Interviewer: A tryptophan sits in a loop of our target, the prevent-host-death protein from Curtobacterium, and the binder is an antibody Fv.

The target sequence is: MTRRDGKPLVLTTKERSDDDEAVLDIAAQLIAAVTVNEHLPLHDRLAIPYPWLKMLSRADQQQFAREIVDVARGSFSLRQPRRLLLEMQAWRNSAEAIAAGWETTEPELLDEPVVVEKP

The starting VH and VL are: VH: EVQLVESGGGLVQPGGSLRLSCVASGLDLDKYDMSWVRQAPGKGLEWVSAILARTGIAYYSDSVKGRFTISRDSSMNTLYLQMDSLRVEDTAVYFCARMVLLRLGRARRLVLIFDYWGQGTLVTVSS VL: QSVVTQPPSVSAAPGQKVTISCSGGSFYFDFLGVSWYQQLPGTAPKLLIYDKKPSSSGIPDRFSGSKSGTSATLDITGLQTGDEADYYCGTLEVSKGTFVFGGGTKLTVL

The two are predicted to dock like this:
């Protein structure tokens, strides 16, 4: 869409515009985390802008750090930046649930109940 | 075989109290989170309360907070719901269920499930 | 009235496919998992789906789920008269630490 003054405009929804801003913010924070305090592990650097990461186990913090970089590369390479937003928010939801006192279980640990005899 | 059996329902006047029981067999209540879910006659499901096995932390819906208390007795393998200050709106079939918060897939997405259910006990609150 | 909405009823003929929707309003099901429950007349609810697939080997694979944004669907193919039941979706409300069921959908097999 082109205006009469020669400056083109883009029509989009408010939701999509807000998502694009959130993705840019995450990308900026990832760049900052990668380039600052390089002597620290990446998951510790990411906990500076995302302190809710400290609610996760150390193994999950490390997994977040590995996965979020890969998701960012894949998302921008495929021009699908919303996937980065979705992954970040899913991890934040896990941290929020743990902070609220919930405990989580892996699906492969769901076992068939066994008859338990009580003394 | 897992079996959950609710009891303690009945007719009670508004402002009264009742205690529901859920006896588990084939399932150790010390190891599993548990929940109460209710269904008013002709209506849908409404989550009521949950208790976490490891910590004993309890959660309540806004509609019952301050009036209901969830608890368990490990020696009896029994879940309880103490219902005080009952209202007509509390009229429902009350189910107990095993509750699990799963972590799924790459992003560790959360899903809360109720994978075992009792058959329910009817509570009627009327004057 | 639930903040998670479902159509009050759906119907289809035996052998057909039906889709039951679940709308979360402000809930984003891309971030939060949705679980689906079947309640046959006069019985307790039963877990059907906790991902895109049936919850156990006892649930036929003609039951499946999907989700996108604030919407989730339960798909049932090869409808049978025994599938006539009420169906509920539900999700964790992380901000309150509580669970929310949808209002339920009555499936009629004509």
């Amino acid at each position: 869409m082109t205006r009469r003054d020669g400056k083109p405009l883009v029509l989009t929804t408010k939701e999509r515009s807000d998502d694009d801003e959130a993705v840019l913010d995450i990308a900026a924070q990832l760049i900052a985390a990668v380039t600052v305090n390089e002597h620290l592990p990446l998951h510790d650097r990411l906990a500076i802008p995302y302190p809710w990461l400290k609610m996760l186990s150390r193994a999950d913090q490390q997994q977040f750090a590995r996965e979020i970089v890969d998701v960012a590369r894949g998302s921008f390479s495929l021009r699908q930046p919303r996937r980065l937003l979705l992954e970040m928010q899913a991890w934040r939801n896990s941290a929020e649930a743990i902070a609220a006192g919930w405990e989580t279980t892996e699906p492969e640990l769901l076992d068939e109940p066994v008859v338990v005899e009580k003394p | 075989e897992v079996q959950l059996v609710e009891s303690g329902g009945g007719l009670v006047q508004p402002g009264g109290s009742l205690r529901l029981s859920c006896v588990a067999s084939g399932l150790d209540l010390d190891k599993y989170d548990m929940s109460w879910v209710r269904q008013a006659p002709g209506k849908g499901l409404e989550w009521v309360s949950a208790i976490l096995a490891r910590t004993g932390i309890a959660y309540y819906s806004d509609s019952v907070k301050g009036r209901f208390t969830i608890s368990r007795d490990s020696s009896m393998n029994t879940l309880y719901l103490q219902m005080d200050s009952l209202r007509v709106e509390d009229t429902a079939v009350y189910f107990c269920a095993r509750m699990v918060l799963l972590r799924l897939g790459r992003a560790r997405r959360l899903v809360l499930i109720f994978d075992y259910w009792g058959q329910g006990t009817l509570v009627t609150v009327s004057s | 009235q639930s903040v998670v909405t479902q159509p009050p009823s759906v119907s289809a003929a035996p052998g057909q496919k039906v889709t039951i929707s679940c709308s979360g309003g402000s809930f984003y099901f891309d971030f939060l998992g949705v679980s689906w429950y079947q309640q046959l007349p006069g019985t307790a609810p039963k877990l059907l789906i906790y991902d895109k697939k049936p919850s156990s080997s006892g649930i036929p694979d003609r039951f499946s789920g999907s989700k996108s944004g604030t919407s989730a669907t339960l798909d049932i193919t090869g409808l049978q008269t025994g599938d006539e039941a009420d169906y509920y979706c539900g999700t964790l409300e992380v901000s309150k630490g509580t669970f929310v069921f949808g209002g339920g959908t009555k499936l009629t097999v004509l």

How do they meet?

Designer: That tryptophan, W102, is surrounded by VH L52, Y59, M99, L101 and L112. CDR-H3 runs along the same loop, while VL meets a neighboring helix. Numbering is sequential along each chain, and residues without a VH or VL label are the target's. Every structure and binding outcome here comes from a prediction model, not from measurement.

Interviewer: With that as the baseline, what do VH R54S, L101W and R108E do together?

Designer: VH R54 pairs with E103. VH L101 touches W102 and T104 and shares a backbone hydrogen bond with T105, while VH R108 meets W91, S94 and E106. The variant is predicted to bind much more weakly, and no reliable arrangement emerges. Losing salt bridges and crowding the loop could both contribute.

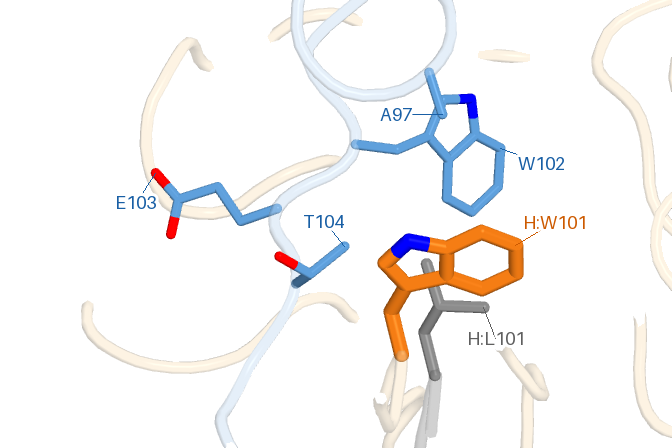
VH L101W near A97, W102, E103 and T104, with the old side chain gray, the new one orange and target residues blue. These views use one predicted model apiece and draw its polar contacts as dashes; a bond that most other predictions lack is treated as absent in the text.

Interviewer: And VH R54W with VL Y28F and D30N?

Designer: Besides the VH R54 salt bridge, VL Y28 grazes E15 and VL D30 touches L86. This one is predicted to bind more weakly. The binder shifts, none of the new residues keeps a stable contact, and VH Y59 leaves W102. Tryptophan cannot complement E103's charge, which may be part of the cost.

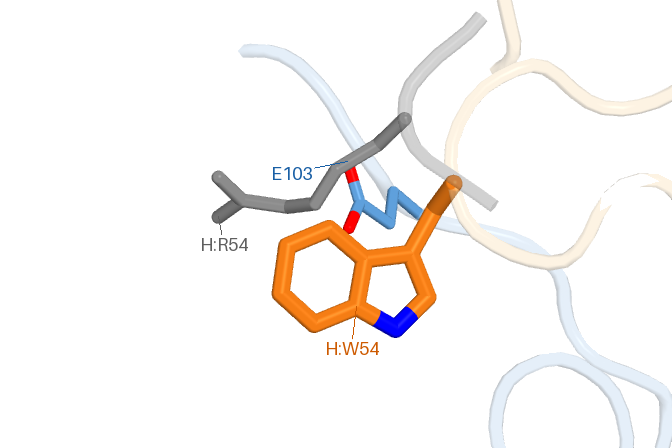
VH R54W beside E103.

Interviewer: What about VH L104V alone?

Designer: The leucine rests against P107. Predicted binding is about the same. The shorter valine only brushes the proline, so that contact probably contributes little.

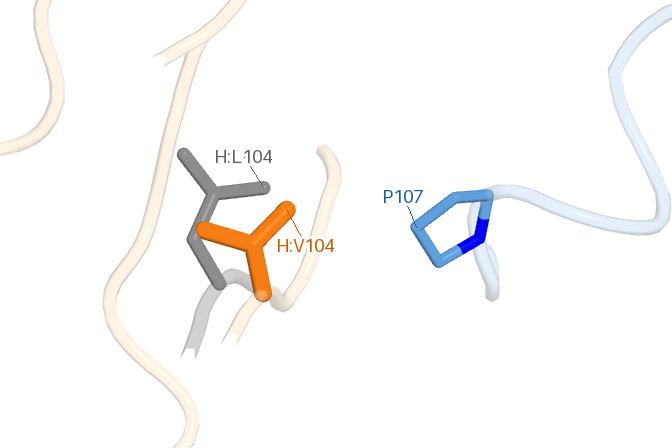
VH L104V beside P107.

Interviewer: How about VH L27W and L110K with VL L32V?

Designer: VH L27 skims V114, VH L110 lies against S94, and VL L32 against N93. The combination is predicted to bind far more weakly, with no dependable placement. A lysine charge in a close-fitting spot could be costly, but the three effects cannot be separated.

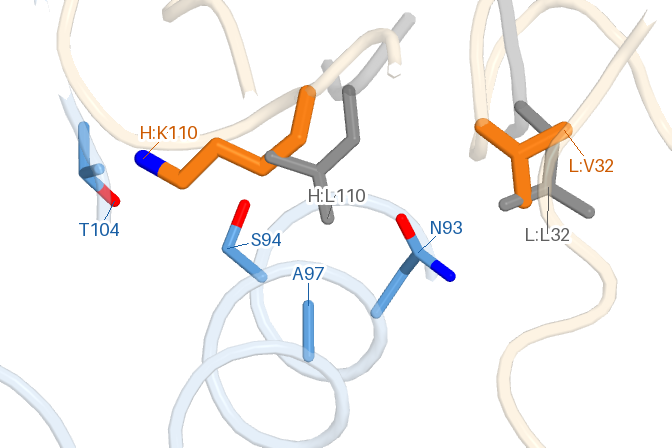
VH L110K and VL L32V near N93, S94, A97 and T104.

Interviewer: What does VL F31Y do?

Designer: The phenylalanine lies across L86 and Q89. The prediction is essentially unchanged. Tyrosine keeps both contacts and adds A90, while VH V100 loses T105. There seems to be room for the hydroxyl, but no net reward.

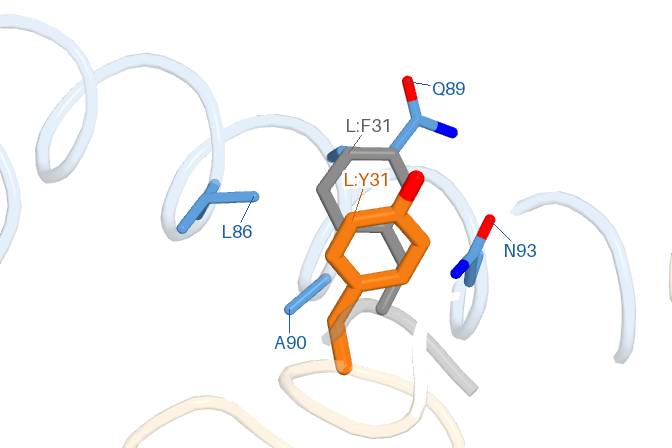
VL F31Y with L86, Q89, A90 and N93.

Interviewer: And VH A107N?

Designer: The alanine lightly touches E67, E87, A90 and W91. The variant is predicted to bind about as tightly as the baseline. Asparagine settles against E87, apparently a neutral trade.

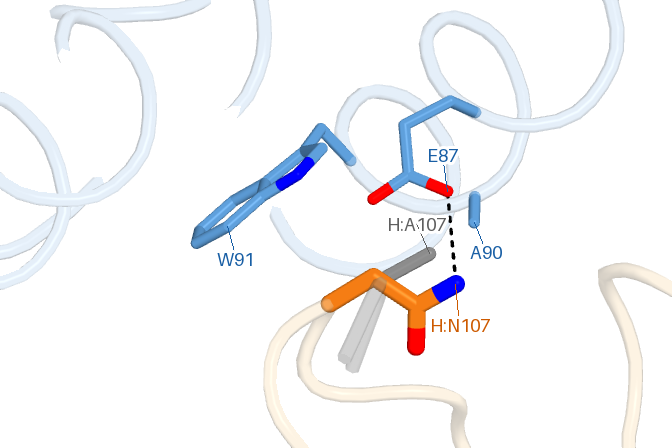
VH A107N with E87, A90 and W91.

Interviewer: What happens with VH Y59T plus VL Y50F and V94I?

Designer: VH Y59 touches W102 and hydrogen-bonds to the A100 backbone. VL Y50, in the framework, grazes P107 and L110, and VL V94 meets E96. Again, predicted binding holds level. The threonine loses contact, but VL F50 sits closer against its partners, VL I94 meets N93, and VH L52 and R54 gain G101. Gains may offset losses, and the starting design remains the baseline.

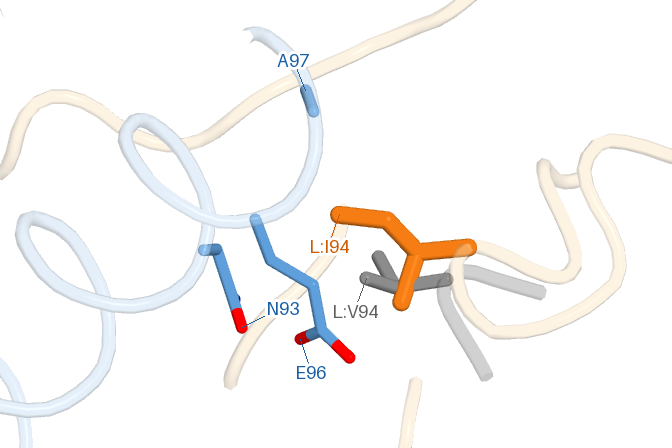
VL V94I near N93, E96 and A97.

Interviewer: Suppose the step is VH L52I, Y59D and L101S.

Designer: All three original residues touch W102. Replacing them gives a design predicted to bind more weakly. The binder moves, and only the aspartate still brushes W102. The serine touches T104 and bonds to the E103 backbone, but the backbone bond to T105 disappears. Stripping nonpolar cover from the tryptophan is a plausible cause.

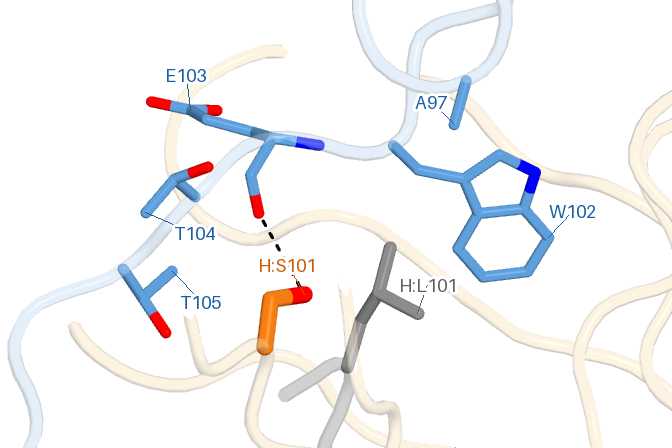
VH L101S with A97, W102, E103, T104 and T105.

Interviewer: What about VH G26V, in CDR-H1?

Designer: The glycine makes only glancing contact with V114 and V116. With valine, the design is predicted to bind more tightly and becomes the baseline. Valine has no lasting contact with the target, so the contacts do not explain the gain.

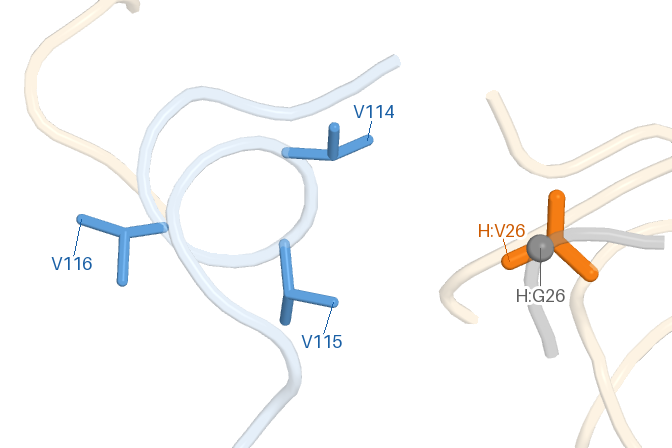
VH G26V near V114, V115 and V116.

Interviewer: From there, what do VH R103S, L112I and Y116V do?

Designer: In this baseline VH R103 forms salt bridges with D60 and E106, touches T104 and bonds backbone to backbone with T105. VH L112 touches W102, and VH Y116 has no regular partner. The result is predicted to bind much more weakly. The binder shifts and the serine retains only T104, while the isoleucine still meets W102. Losing the arginine's polar network is the likeliest explanation, though it is not isolated.

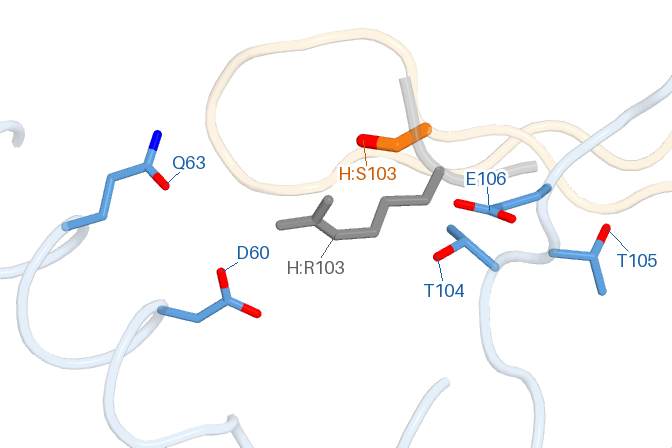
VH R103S with D60, Q63, T104, T105 and E106.

Interviewer: And VH L112F by itself?

Designer: Here the leucine against W102 becomes an aromatic ring. The variant is predicted to bind more weakly. Yet phenylalanine still touches W102, VH D33 joins it, and VH R108 gains a salt bridge with E67. The contacts leave the loss unexplained, though the ring may fit less comfortably.

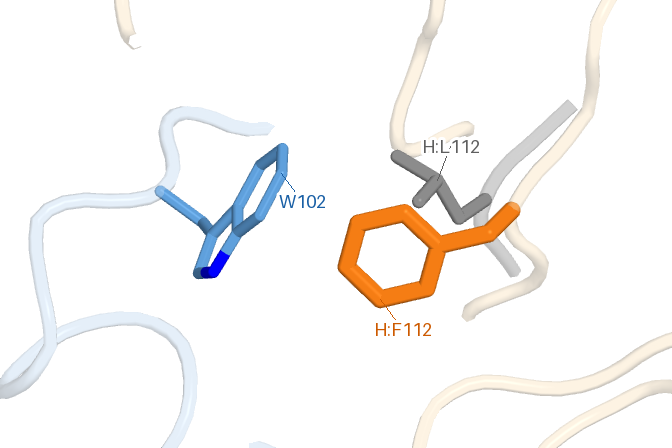
VH L112F beside W102.

Interviewer: What comes of VL L32G?

Designer: That leucine leans on N93 in the helix. Without it, the Fv is predicted to bind more weakly. Glycine loses the contact, and VL V94 reaching A97 does not compensate. The leucine probably supplies useful surface, and glycine may also loosen CDR-L1.

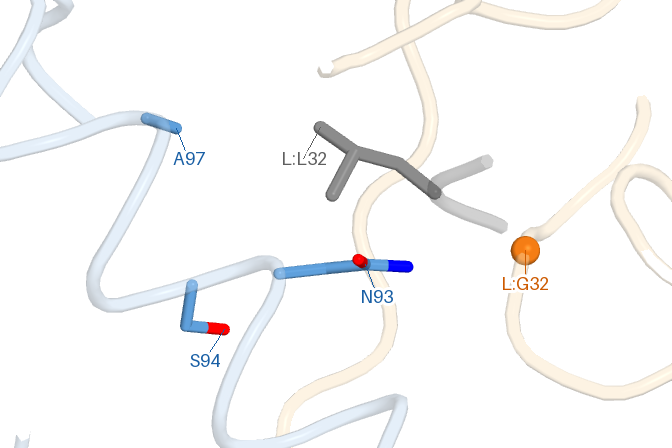
VL L32G near N93, S94 and A97.

Interviewer: How does VH L52V fare with VL F29M and S56Y?

Designer: VH L52 touches W102, VL F29 lies against Q89 with a backbone hydrogen bond, and VL S56 has no consistent contact. Together they give a design predicted to bind more weakly. The binder repositions. Valine keeps W102 and tyrosine finds E112 and P113, but methionine lets go of Q89, perhaps weakening the hold on the helix.

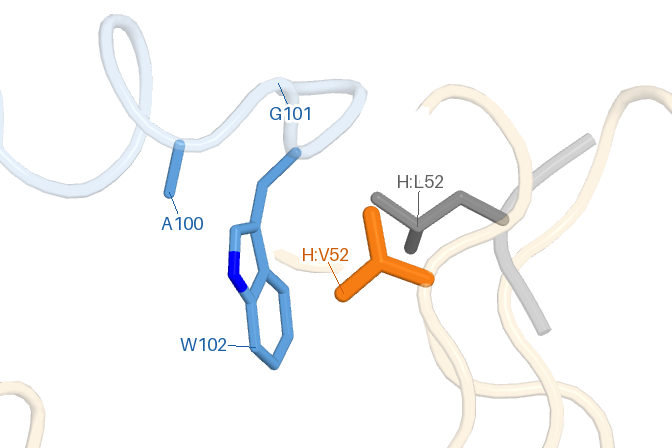
VH L52V with A100, G101 and W102.

Interviewer: And VH L101E, R106T and L110V?

Designer: VH L101 holds W102, T104 and T105, VH R106 makes a backbone hydrogen bond with Q63, and VH L110 touches S94 and T104. This variant is predicted to bind far more weakly, and its placement is uncertain. Glutamate would bring negative charge to a nonpolar spot in an already acidic loop, a plausible contributor.

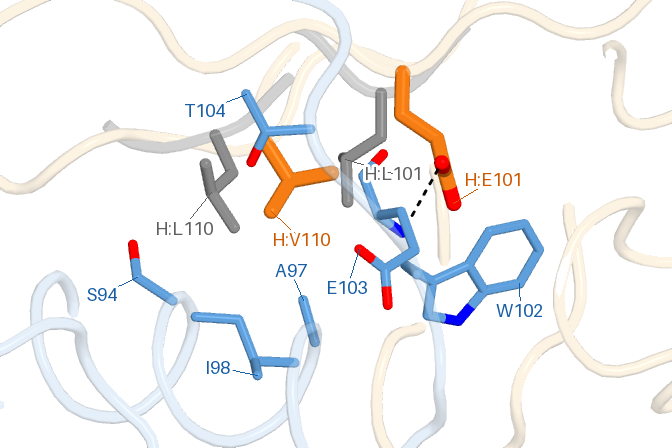
VH L101E and L110V near S94, A97, I98, W102, E103 and T104.

Interviewer: What about VH R103P and R106F with VL F29L?

Designer: VH R103 ties into D60, E106 and the loop backbone, VH R106 bonds to Q63, and VL F29 holds Q89. The Fv is predicted to bind much more weakly. It shifts, and although VL L29 keeps Q89, the proline merely grazes T105 and the phenylalanine E67. Proline has neither a charge nor a backbone NH, so it probably cannot do the arginine's job.

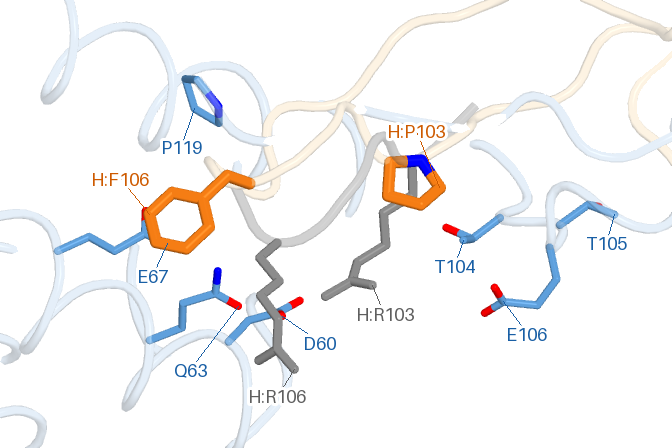
VH R103P and R106F with D60, Q63, E67, T104, T105, E106 and P119.

Interviewer: What do VH V26G, Y59F and R108A do?

Designer: VH V26, which has no stable partner, returns to glycine. VH Y59 touches W102, and VH R108 now pairs with D60 and touches W91. This design is predicted to bind more tightly and takes over as the baseline. The glycine skims V116, phenylalanine keeps W102, alanine nestles against A90 and W91, and VH R103 lies closer against E106. A small side chain may suit this helix face, but no single replacement can take the credit.

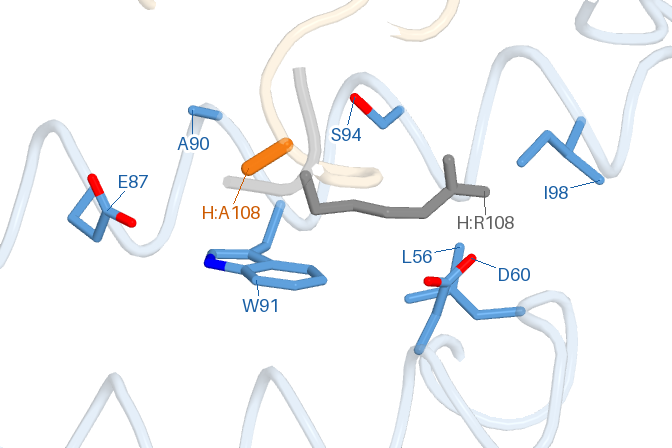
VH R108A with L56, D60, E87, A90, W91, S94 and I98.

Interviewer: And VH R109D with VL F31I and G97N?

Designer: VH R109 brushes S94, VL F31 now makes a backbone hydrogen bond with N93, and VL G97 grazes W102. The variant is predicted to bind more tightly, so all three carry forward. The aspartate and isoleucine keep their predecessors' contacts, while the asparagine adds a hydrogen bond to W102. That bond could explain the gain, though it is never tested alone.

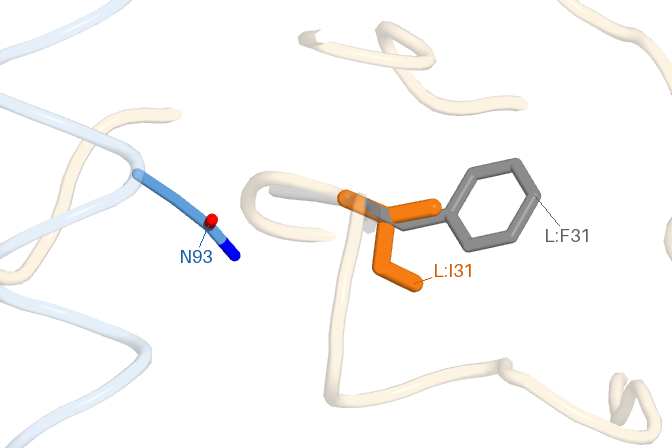
VL F31I beside N93.

Interviewer: Which design comes out best overall?

Designer: That one, carrying VH Y59F, R108A and R109D and VL F31I and G97N. It is predicted to bind much more tightly than the start, with a confidently modelled interface.

Its sequences are: VH: EVQLVESGGGLVQPGGSLRLSCVASGLDLDKYDMSWVRQAPGKGLEWVSAILARTGIAFYSDSVKGRFTISRDSSMNTLYLQMDSLRVEDTAVYFCARMVLLRLGRAADLVLIFDYWGQGTLVTVSS VL: QSVVTQPPSVSAAPGQKVTISCSGGSFYFDILGVSWYQQLPGTAPKLLIYDKKPSSSGIPDRFSGSKSGTSATLDITGLQTGDEADYYCGTLEVSKNTFVFGGGTKLTVL

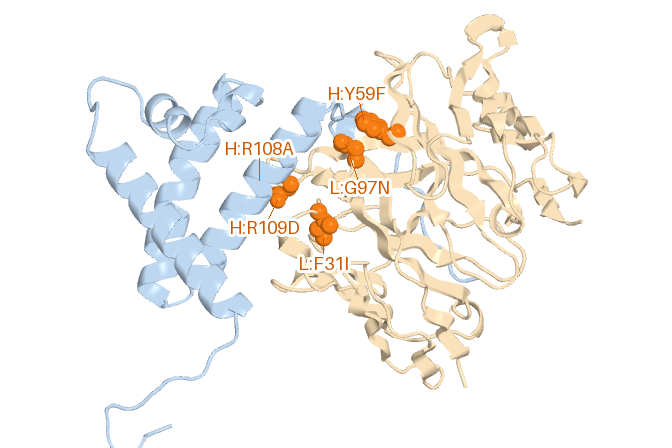
The final complex, with the target pale blue, the binder pale orange and side chains that differ from the start as orange spheres.

Interviewer: So what does this target want from a binder?

Designer: The predictions favor a nonpolar enclosure for W102, built from VH L52, F59, M99, L101 and L112 and VL L92, with VL N97 adding a hydrogen bond. They favor CDR-H3 pairing its backbone with T105 through VH L101 and R103, while VH V100 and L102 cover L110. The acidic residues get arginines: VH R54 for E103, VH R103 for D60 and E106, and VH R106 for E67 and E87. Along the helix, the favored design has alanines at VH 107 and 108, leucines at VH 110 and VL 32, and VL F29 against L85 and Q89. VH 104 and VL 31 tolerate some variation.

Avoid phenylalanine at VH 112 and glycine at VL 32, each predicted to weaken binding on its own. Be wary of replacing VH L52, R54, L101, R103, R106 or L110, or VL F29. Every variant that does so is predicted to bind more weakly, although always with other replacements alongside.